Scientist: The target is a phage protein from Hyphomicrobiales, possibly just one domain of it: MTPLTSLGARAALDAAWNEVRSTVPHGYEEREHIRLAYIVAALVHVAEDEDDLAWRAKERFRQTTNV

The starting nanobody, numbered sequentially along its chain, is: QVQLQESGGGLVQAGGSLTLSCAVSGLTDIIGMMGWFRQAPGKEREFVAAIMKYSGNTYYTDSVKGRFTISRDNAKNTVFLQMNSLKPEDTAVYYCAAARRPSRAGLRLVSFYDYWGQGTQVTVSS

A model of the two together, with the target as the first chain:
């Protein structure tokens, strides 16, 4: 979705981050926040809407946390 | 994993109002959307309303639009159904439901929801 549409890719990023940030090791927050942003960007064109985007990004983030 | 418990049902006269509550406990972080369904005697369970976790967008079956409102509290541990201008046709057992995945295509489908409450009776007398 475009930055000016109702999809709210930023809103999806913020929602997903607020849910997963407590699982991130102390000191890694900025790096992991950026990693989530890349995941959101990669999914924006396949997600149906903001809710689907947030859910997909959260699931991908958790599946790929191997640190 | 997730437990749902409805409350707030009862007997009310036509034109009256009720607020149903759904207390959500357990692994609540995995829930992507919540819904309310109802089942009248001899009928199938039917969709009433849904709310999406992330956007907060709400959806309603046509027969309740303008009369019912679904909402969540700030802690997101309780989902409400405010029912106004009640009609005898609203008489049913009301069920709270939760699904892991938020889906506009799935929100009206009983089979899409993973967790269910036990139900609360709403009876609207004429």
């Amino acid at each position: 979705m475009t930055p000016l549409t109702s999809l709210g890719a930023r809103a999806a990023l913020d929602a997903a981050w607020n849910e997963v940030r407590s699982t991130v090791p102390h000191g890694y927050e900025e790096r992991e926040h950026i990693r989530l942003a890349y995941i959101v960007a990669a999914l924006v064109h396949v997600a149906e809407d903001e809710d689907d985007l947030a859910w997909r990004a959260k699931e991908r983030f958790r599946q790929t946390t191997n640190v | 994993q997730v437990q749902l418990q409805e409350s707030g049902g009862g007997l009310v006269q036509a034109g009256g109002s009720l607020t149903l509550s759904c207390a959500v406990s357990g692994l609540t972080d995995i829930i992507g959307m919540m819904g309310w369904f109802r089942q009248a005697p001899g009928k199938e369970r039917e969709f009433v309303a849904a709310i999406m976790k992330y956007s907060g967008n709400t959806y309603y079956t046509d027969s309740v639009k303008g009369r019912f409102t679904i909402s969540r509290d700030n802690a997101k541990n309780t989902v409400f159904l405010q029912m106004n201008s009640l009609k005898p046709e609203d008489t049913a057992v009301y069920y709270c439901a939760a699904a892991r995945r938020p889906s506009r295509a799935g929100l009206r489908l009983v089979s899409f929801y993973d967790y269910w409450g036990q139900g609360t009776q709403v009876t609207v007398s004429s």

Colleague: All structures and binding outcomes here are predictions from modeled interfaces, not measurements.

Scientist: What does K53Y do? The binder's K53, in CDR2, forms a salt bridge with target E19 but also sits near the positive target K58.

Colleague: Predicted affinity falls. Tyrosine hydrogen-bonds to E19, but that neutral contact probably cannot replace the charge pair.

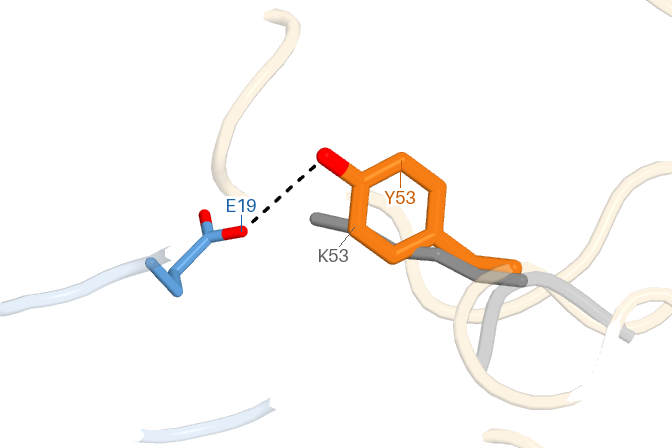
K53Y beside target E19, with the old side chain gray, the new one orange and target residues blue. Dashes in these pictures mark polar contacts in a single prediction; the text counts only contacts that most of the models share.

Scientist: And P102V? This CDR3 proline rests against target D51 and W55.

Colleague: Predicted binding is reduced, and the mutant has no reliable pose. Valine may fit that surface less well, though there are no contacts to confirm it.

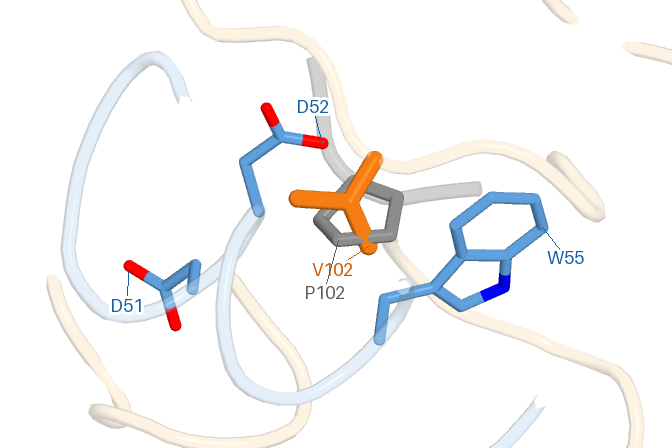
P102V with target D51, D52 and W55.

Scientist: What about S55A+P102F? Besides replacing that proline, it removes a CDR2 serine that hydrogen-bonds to target D51 through both side chain and backbone.

Colleague: Predicted affinity is much lower, with no dependable pose. Losing the hydroxyl or adding a bulky ring could be responsible, and this pair cannot separate them.

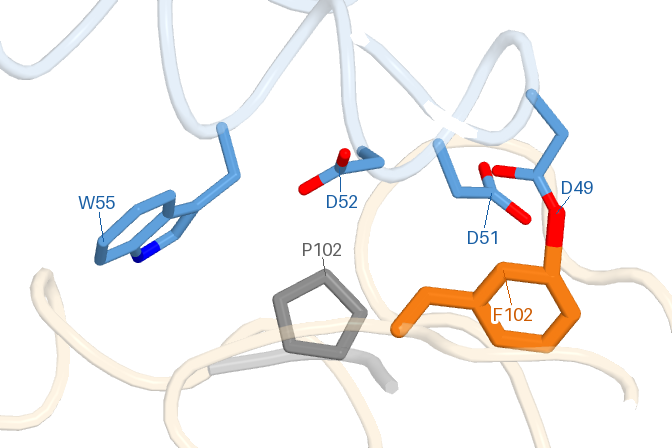
P102F with target D49, D51, D52 and W55.

Scientist: In N57D+R104I, CDR2's N57 only grazes target D51, while CDR3's R104 lies against target D49. How does it fare?

Colleague: It is expected to reduce affinity. D57 puts a negative charge near D51, and I104 hardly reaches D49. Both plausibly suit this acidic patch poorly.

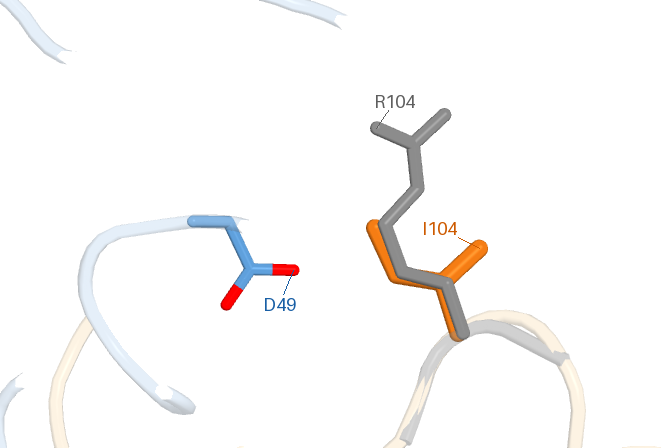
R104I beside target D49.

Scientist: Suppose the serine bonded to target D51 changes alone, as S55P?

Colleague: Predicted affinity falls sharply, and no convincing pose emerges. Proline has neither a hydroxyl nor a backbone NH to donate, and its ring may also distort CDR2.

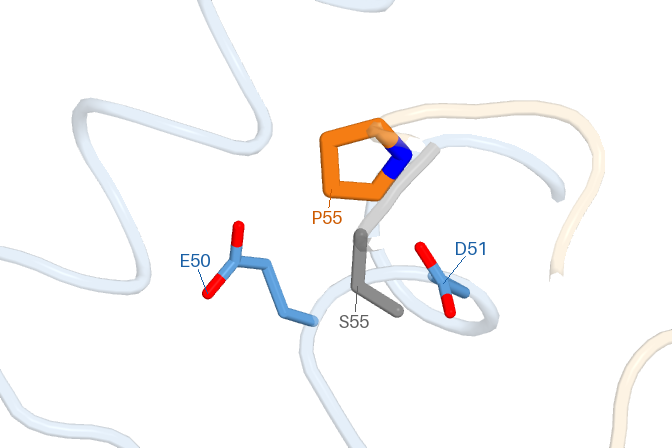
S55P with target E50 and D51.

Scientist: How about D29K+P102I? CDR1's D29 sits near the like-charged target E19, and P102 contacts target D51 and W55.

Colleague: Predicted binding is essentially unchanged, so the starting design remains the current lead. K29 just brushes E19, and I102 keeps the proline's contacts. The binder's K53 gains packing on W55, but its R100 and R101 lose contacts there, and its Y54 loses a hydrogen bond to target K58. Relief from repulsion may offset those losses.

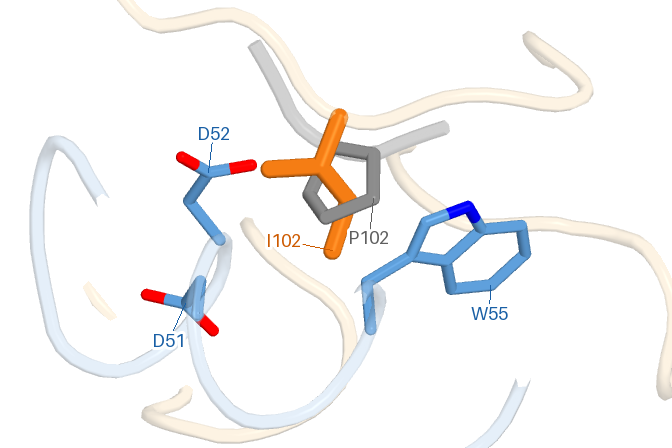
P102I with target D51, D52 and W55.

Scientist: What happens with Y54L? This CDR2 tyrosine packs against target A15, D51, A54 and W55, hydrogen-bonds to E19 and K58, and bonds to D51 through the backbone.

Colleague: Predicted affinity stays about level, and the edit is not kept. Leucine retains the backbone bond and lies against target A11, A12, A15, E50 and D51. The binder's K53 loses its salt bridge to E19, while its R104 gains one to target E48. The aromatic ring seems dispensable when other contacts compensate.

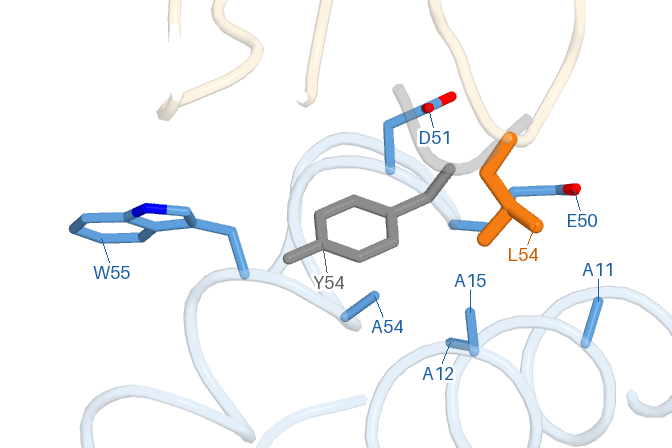
Y54L with target residues including A11, A12, A15, D51 and W55.

Scientist: And Y54V+S55M, replacing both that tyrosine and the serine bonded to target D51?

Colleague: Predicted binding is improved, making this the current lead. The pose shifts. V54 nestles against target A15, A16, A54, W55 and K58, while M55 covers A11, A12, A15, E50, D51 and A54. The binder's N57 and Y59 now hydrogen-bond to D51, and its K53 packs on W55 as R100 and R101 let go. Nonpolar side chains probably suit this alanine-rich surface while their neighbors satisfy D51, but neither edit alone can take the credit.

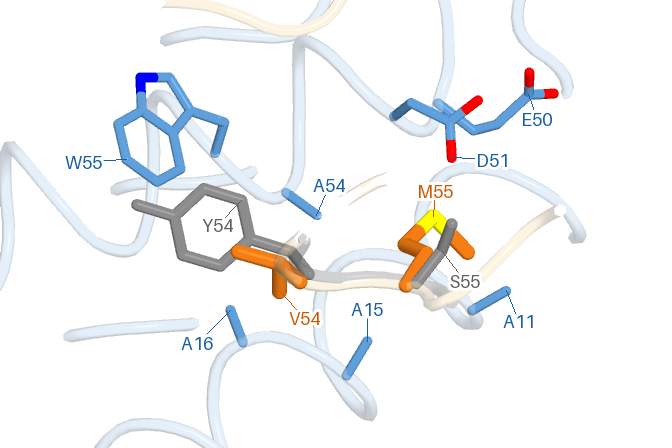
Y54V+S55M, with the old binder laid onto the new pose, near target A11, A15, A16, D51 and W55.

Scientist: From that lead, what does R104T do? The arginine now forms salt bridges with target E50 and D51, plus packing and a backbone hydrogen bond with D49.

Colleague: Predicted affinity is lower. Threonine manages only a hydrogen bond to D49. Short and neutral, it loses both salt bridges, which likely explains the drop.

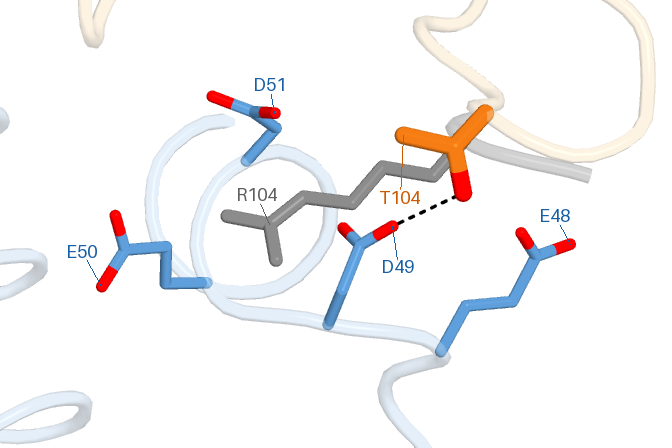
R104T with target E48, D49, E50 and D51.

Scientist: What about R101Q+P102N in CDR3? R101 pairs with target E48, and P102 still leans on D51 and W55.

Colleague: Predicted binding is greatly reduced, and the pose is uncertain. The mutant gives up both a positive charge and a rigid nonpolar ring, and either could matter.

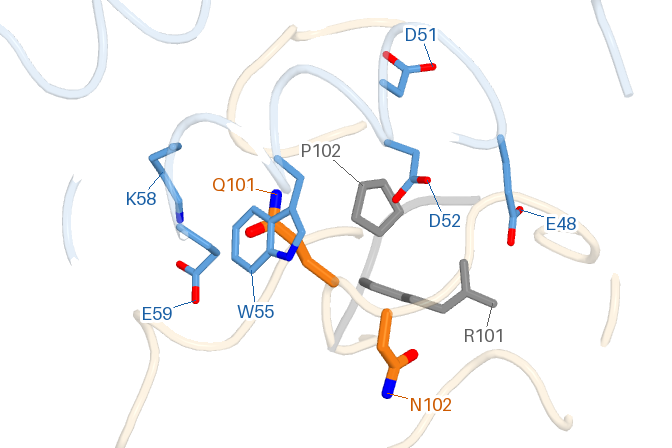
R101Q+P102N laid onto the earlier design's pose, with target residues including E48, D51 and W55.

Scientist: Take D29Y+R104H. D29 now only skims target W55 and K58, while R104 engages the acidic D49, E50 and D51.

Colleague: Predicted affinity falls. Y29 hydrogen-bonds to target K58 through the backbone, and both bonds to and packs against R62. H104 touches D49 and hydrogen-bonds to D51, but makes no salt bridges, and the binder's R101 loses its bridge to E48. The new CDR1 contacts may not repay those lost charge pairs.

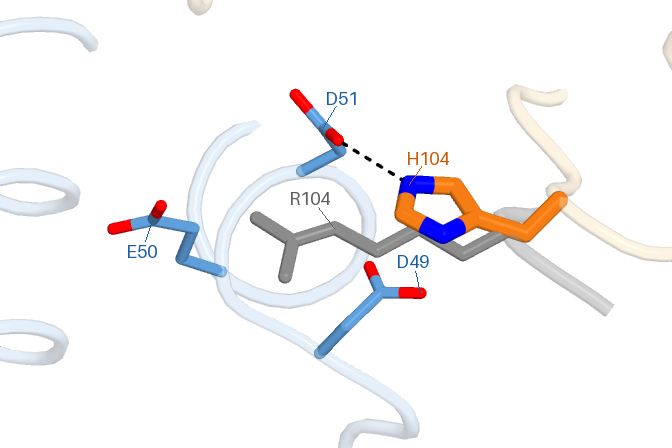
R104H with target D49, E50 and D51.

Scientist: And D29F+I31L, both in CDR1? Each old residue lightly touches target W55, and D29 also skims K58.

Colleague: This mutant is expected to reduce affinity. F29 packs against target R62 and makes a backbone bond to K58, while L31 stays marginal. The binder's R104 gains a salt bridge to D49, but its R101 and framework K76 lose theirs to E48 and E19, and its K53 leaves W55. Those indirect losses may outweigh the gains.

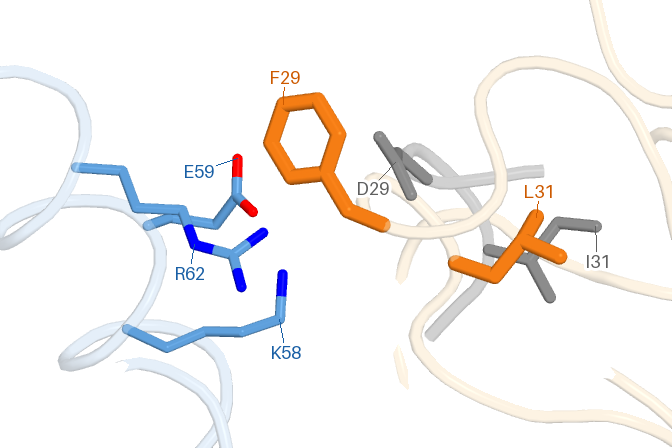
D29F+I31L with target K58, E59 and R62.

Scientist: What does G32E do? That CDR1 glycine makes only faint contact with target W55.

Colleague: Predicted affinity is far lower. The glutamate packs on W55 and pairs with target K58, but also approaches the negative E19. The pose shifts, with the binder's K53 losing W55 and its V54 losing both W55 and K58. I suspect the added side chain displaces more valuable CDR2 packing.

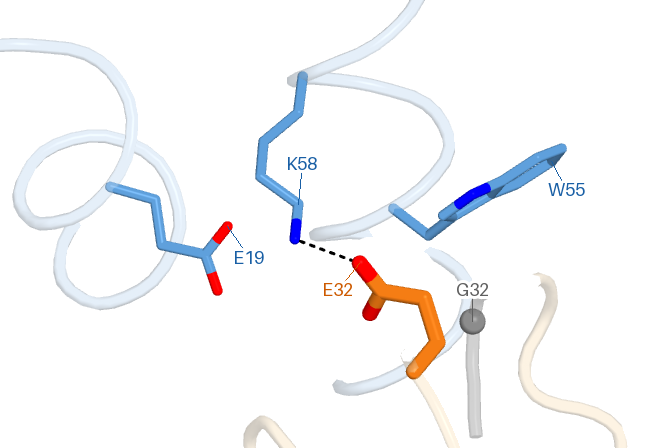
G32E with target E19, W55 and K58.

Scientist: How about M55T? The methionine spreads across target A11, A12, A15, E50, D51 and A54.

Colleague: Predicted affinity rises, and this becomes the current lead. Threonine packs against just A15 and D51 but adds a hydrogen bond to D51, and the binder's V54 gains contact with E19. Pairing a hydroxyl with a methyl group probably suits this boundary between acidic and nonpolar surface better than broad coverage does.

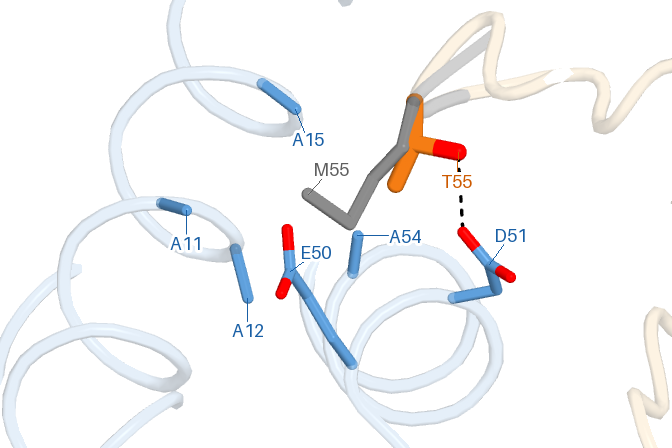
M55T with target residues including A15, E50, D51 and A54.

Scientist: On that background, what about R101E+S103I? Both CDR3 residues hold target E48, R101 by a salt bridge and S103 by a hydrogen bond.

Colleague: Predicted binding is strongly reduced. E101 finds no stable partner, I103 hardly meets E48, and CDR2 loses packing on target A15, E19 and W55. Removing both partners of E48 while adding negative charge probably loosens the wider interface.

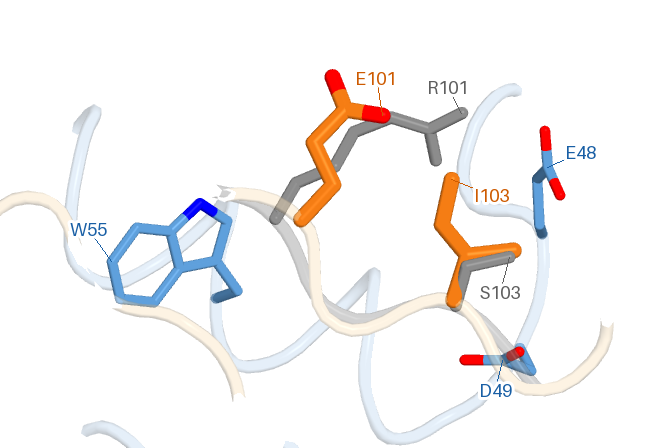
R101E+S103I with target E48, D49 and W55.

Scientist: And F112L? This CDR3 phenylalanine has no persistent contact with the target.

Colleague: Predicted binding is about the same, so the current lead stays. Leucine makes no lasting contact either. The binder's K53 gains a salt bridge to target E19 as its R101 loses one to E48, possibly an even trade.

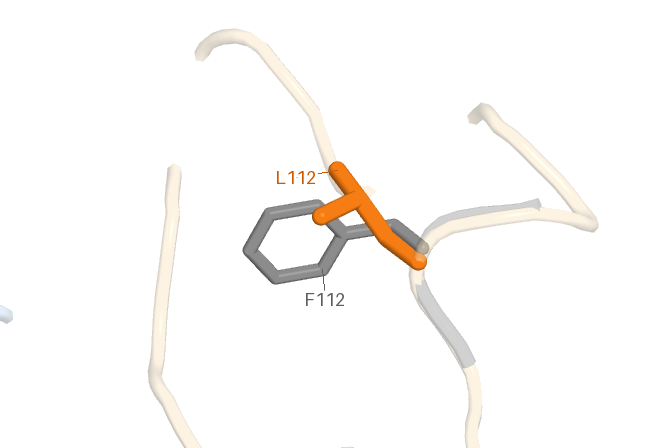
F112L, with no target residue close enough to be drawn.

Scientist: What happens with K53L+S103L? K53 lies against target W55, and S103 hydrogen-bonds to target E48.

Colleague: Predicted affinity drops steeply. L53 leaves W55 and only grazes E19, while L103 packs against E48 and D52 with no hydrogen bond. The binder's R101 gains a salt bridge to D52 but nears the positive target R56. Leucines are likely poor partners for these acidic surroundings, though the blame cannot be divided.

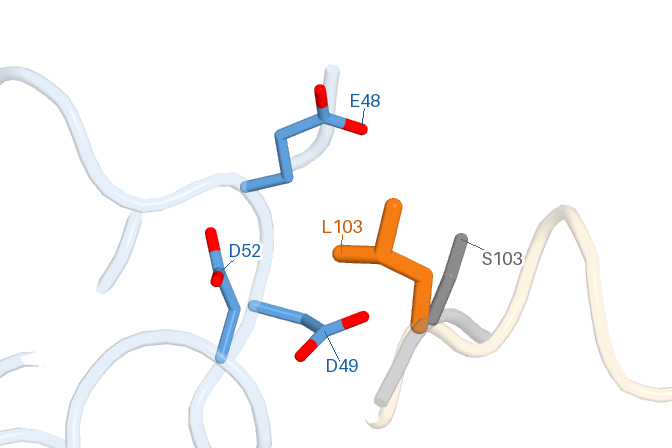
S103L with target E48, D49 and D52.

Scientist: What about N57K+P102N? N57 hydrogen-bonds to target D51, and P102 packs against D51 and W55.

Colleague: It is expected to reduce affinity greatly. The binder adopts a different pose, in which neither new residue keeps a stable contact. Disturbing both supports around D51 may undo the binding mode, even with a positive charge added.

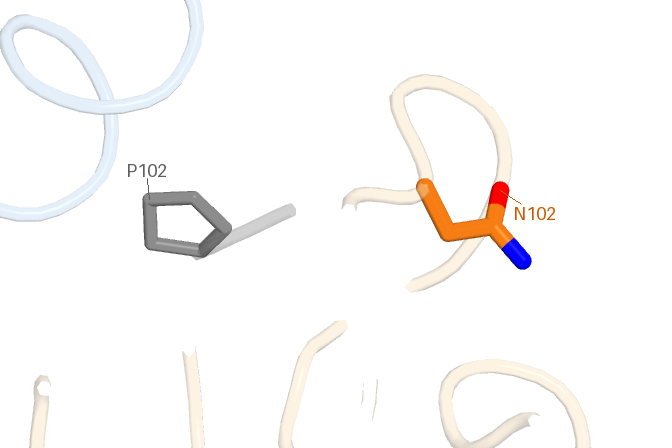
P102N with the old binder laid onto the new pose and no target residue close enough to be drawn.

Scientist: Which design comes out best overall?

Colleague: The one carrying Y54V+S55T, reached through Y54V+S55M and then M55T. Its predicted affinity is far higher than the starting design's, although the modeled interface is only moderately confident. Its sequence is: QVQLQESGGGLVQAGGSLTLSCAVSGLTDIIGMMGWFRQAPGKEREFVAAIMKVTGNTYYTDSVKGRFTISRDNAKNTVFLQMNSLKPEDTAVYYCAAARRPSRAGLRLVSFYDYWGQGTQVTVSS

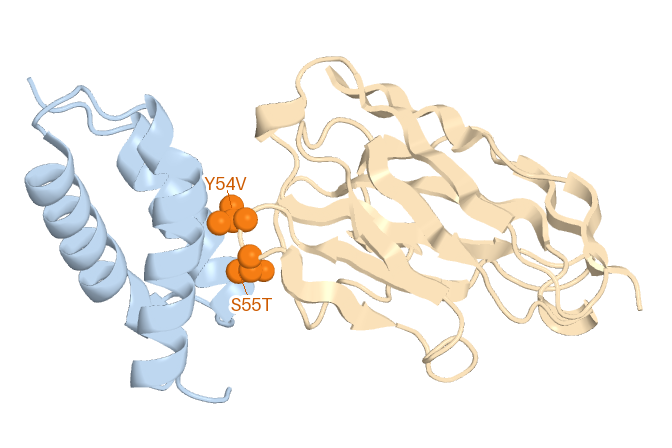
The whole final complex, with the target pale blue, the binder pale orange and side chains that differ from the start as orange spheres.

Scientist: So what does this target want from a binder?

Colleague: The predictions favor compact packing on its helices, surrounded by hydrogen-bond donors and positive charges. In CDR2, that means a small nonpolar V54 against target A15, A54 and W55, and T55 combining packing with a hydrogen bond to target D51. The binder's M52, N57 and Y59 also surround D51, while its K53 and P102 rest on W55.

In CDR3, the predictions favor R101 and S103 at target E48 and the long, positive R104 at D49 and D51. Framework K76 pairs with target E19. Support for positions 57, 101 and 103 is less direct, since they change only alongside other edits.

They disfavor proline at binder position 55, glutamate at 32, and replacing K53 or R104 with the neutral residues tried. P102 is best left alone, with isoleucine tolerated only in a paired edit. Avoid adding acids near the target's acidic patch, or gaining CDR1 contacts at the expense of CDR2 packing and existing salt bridges.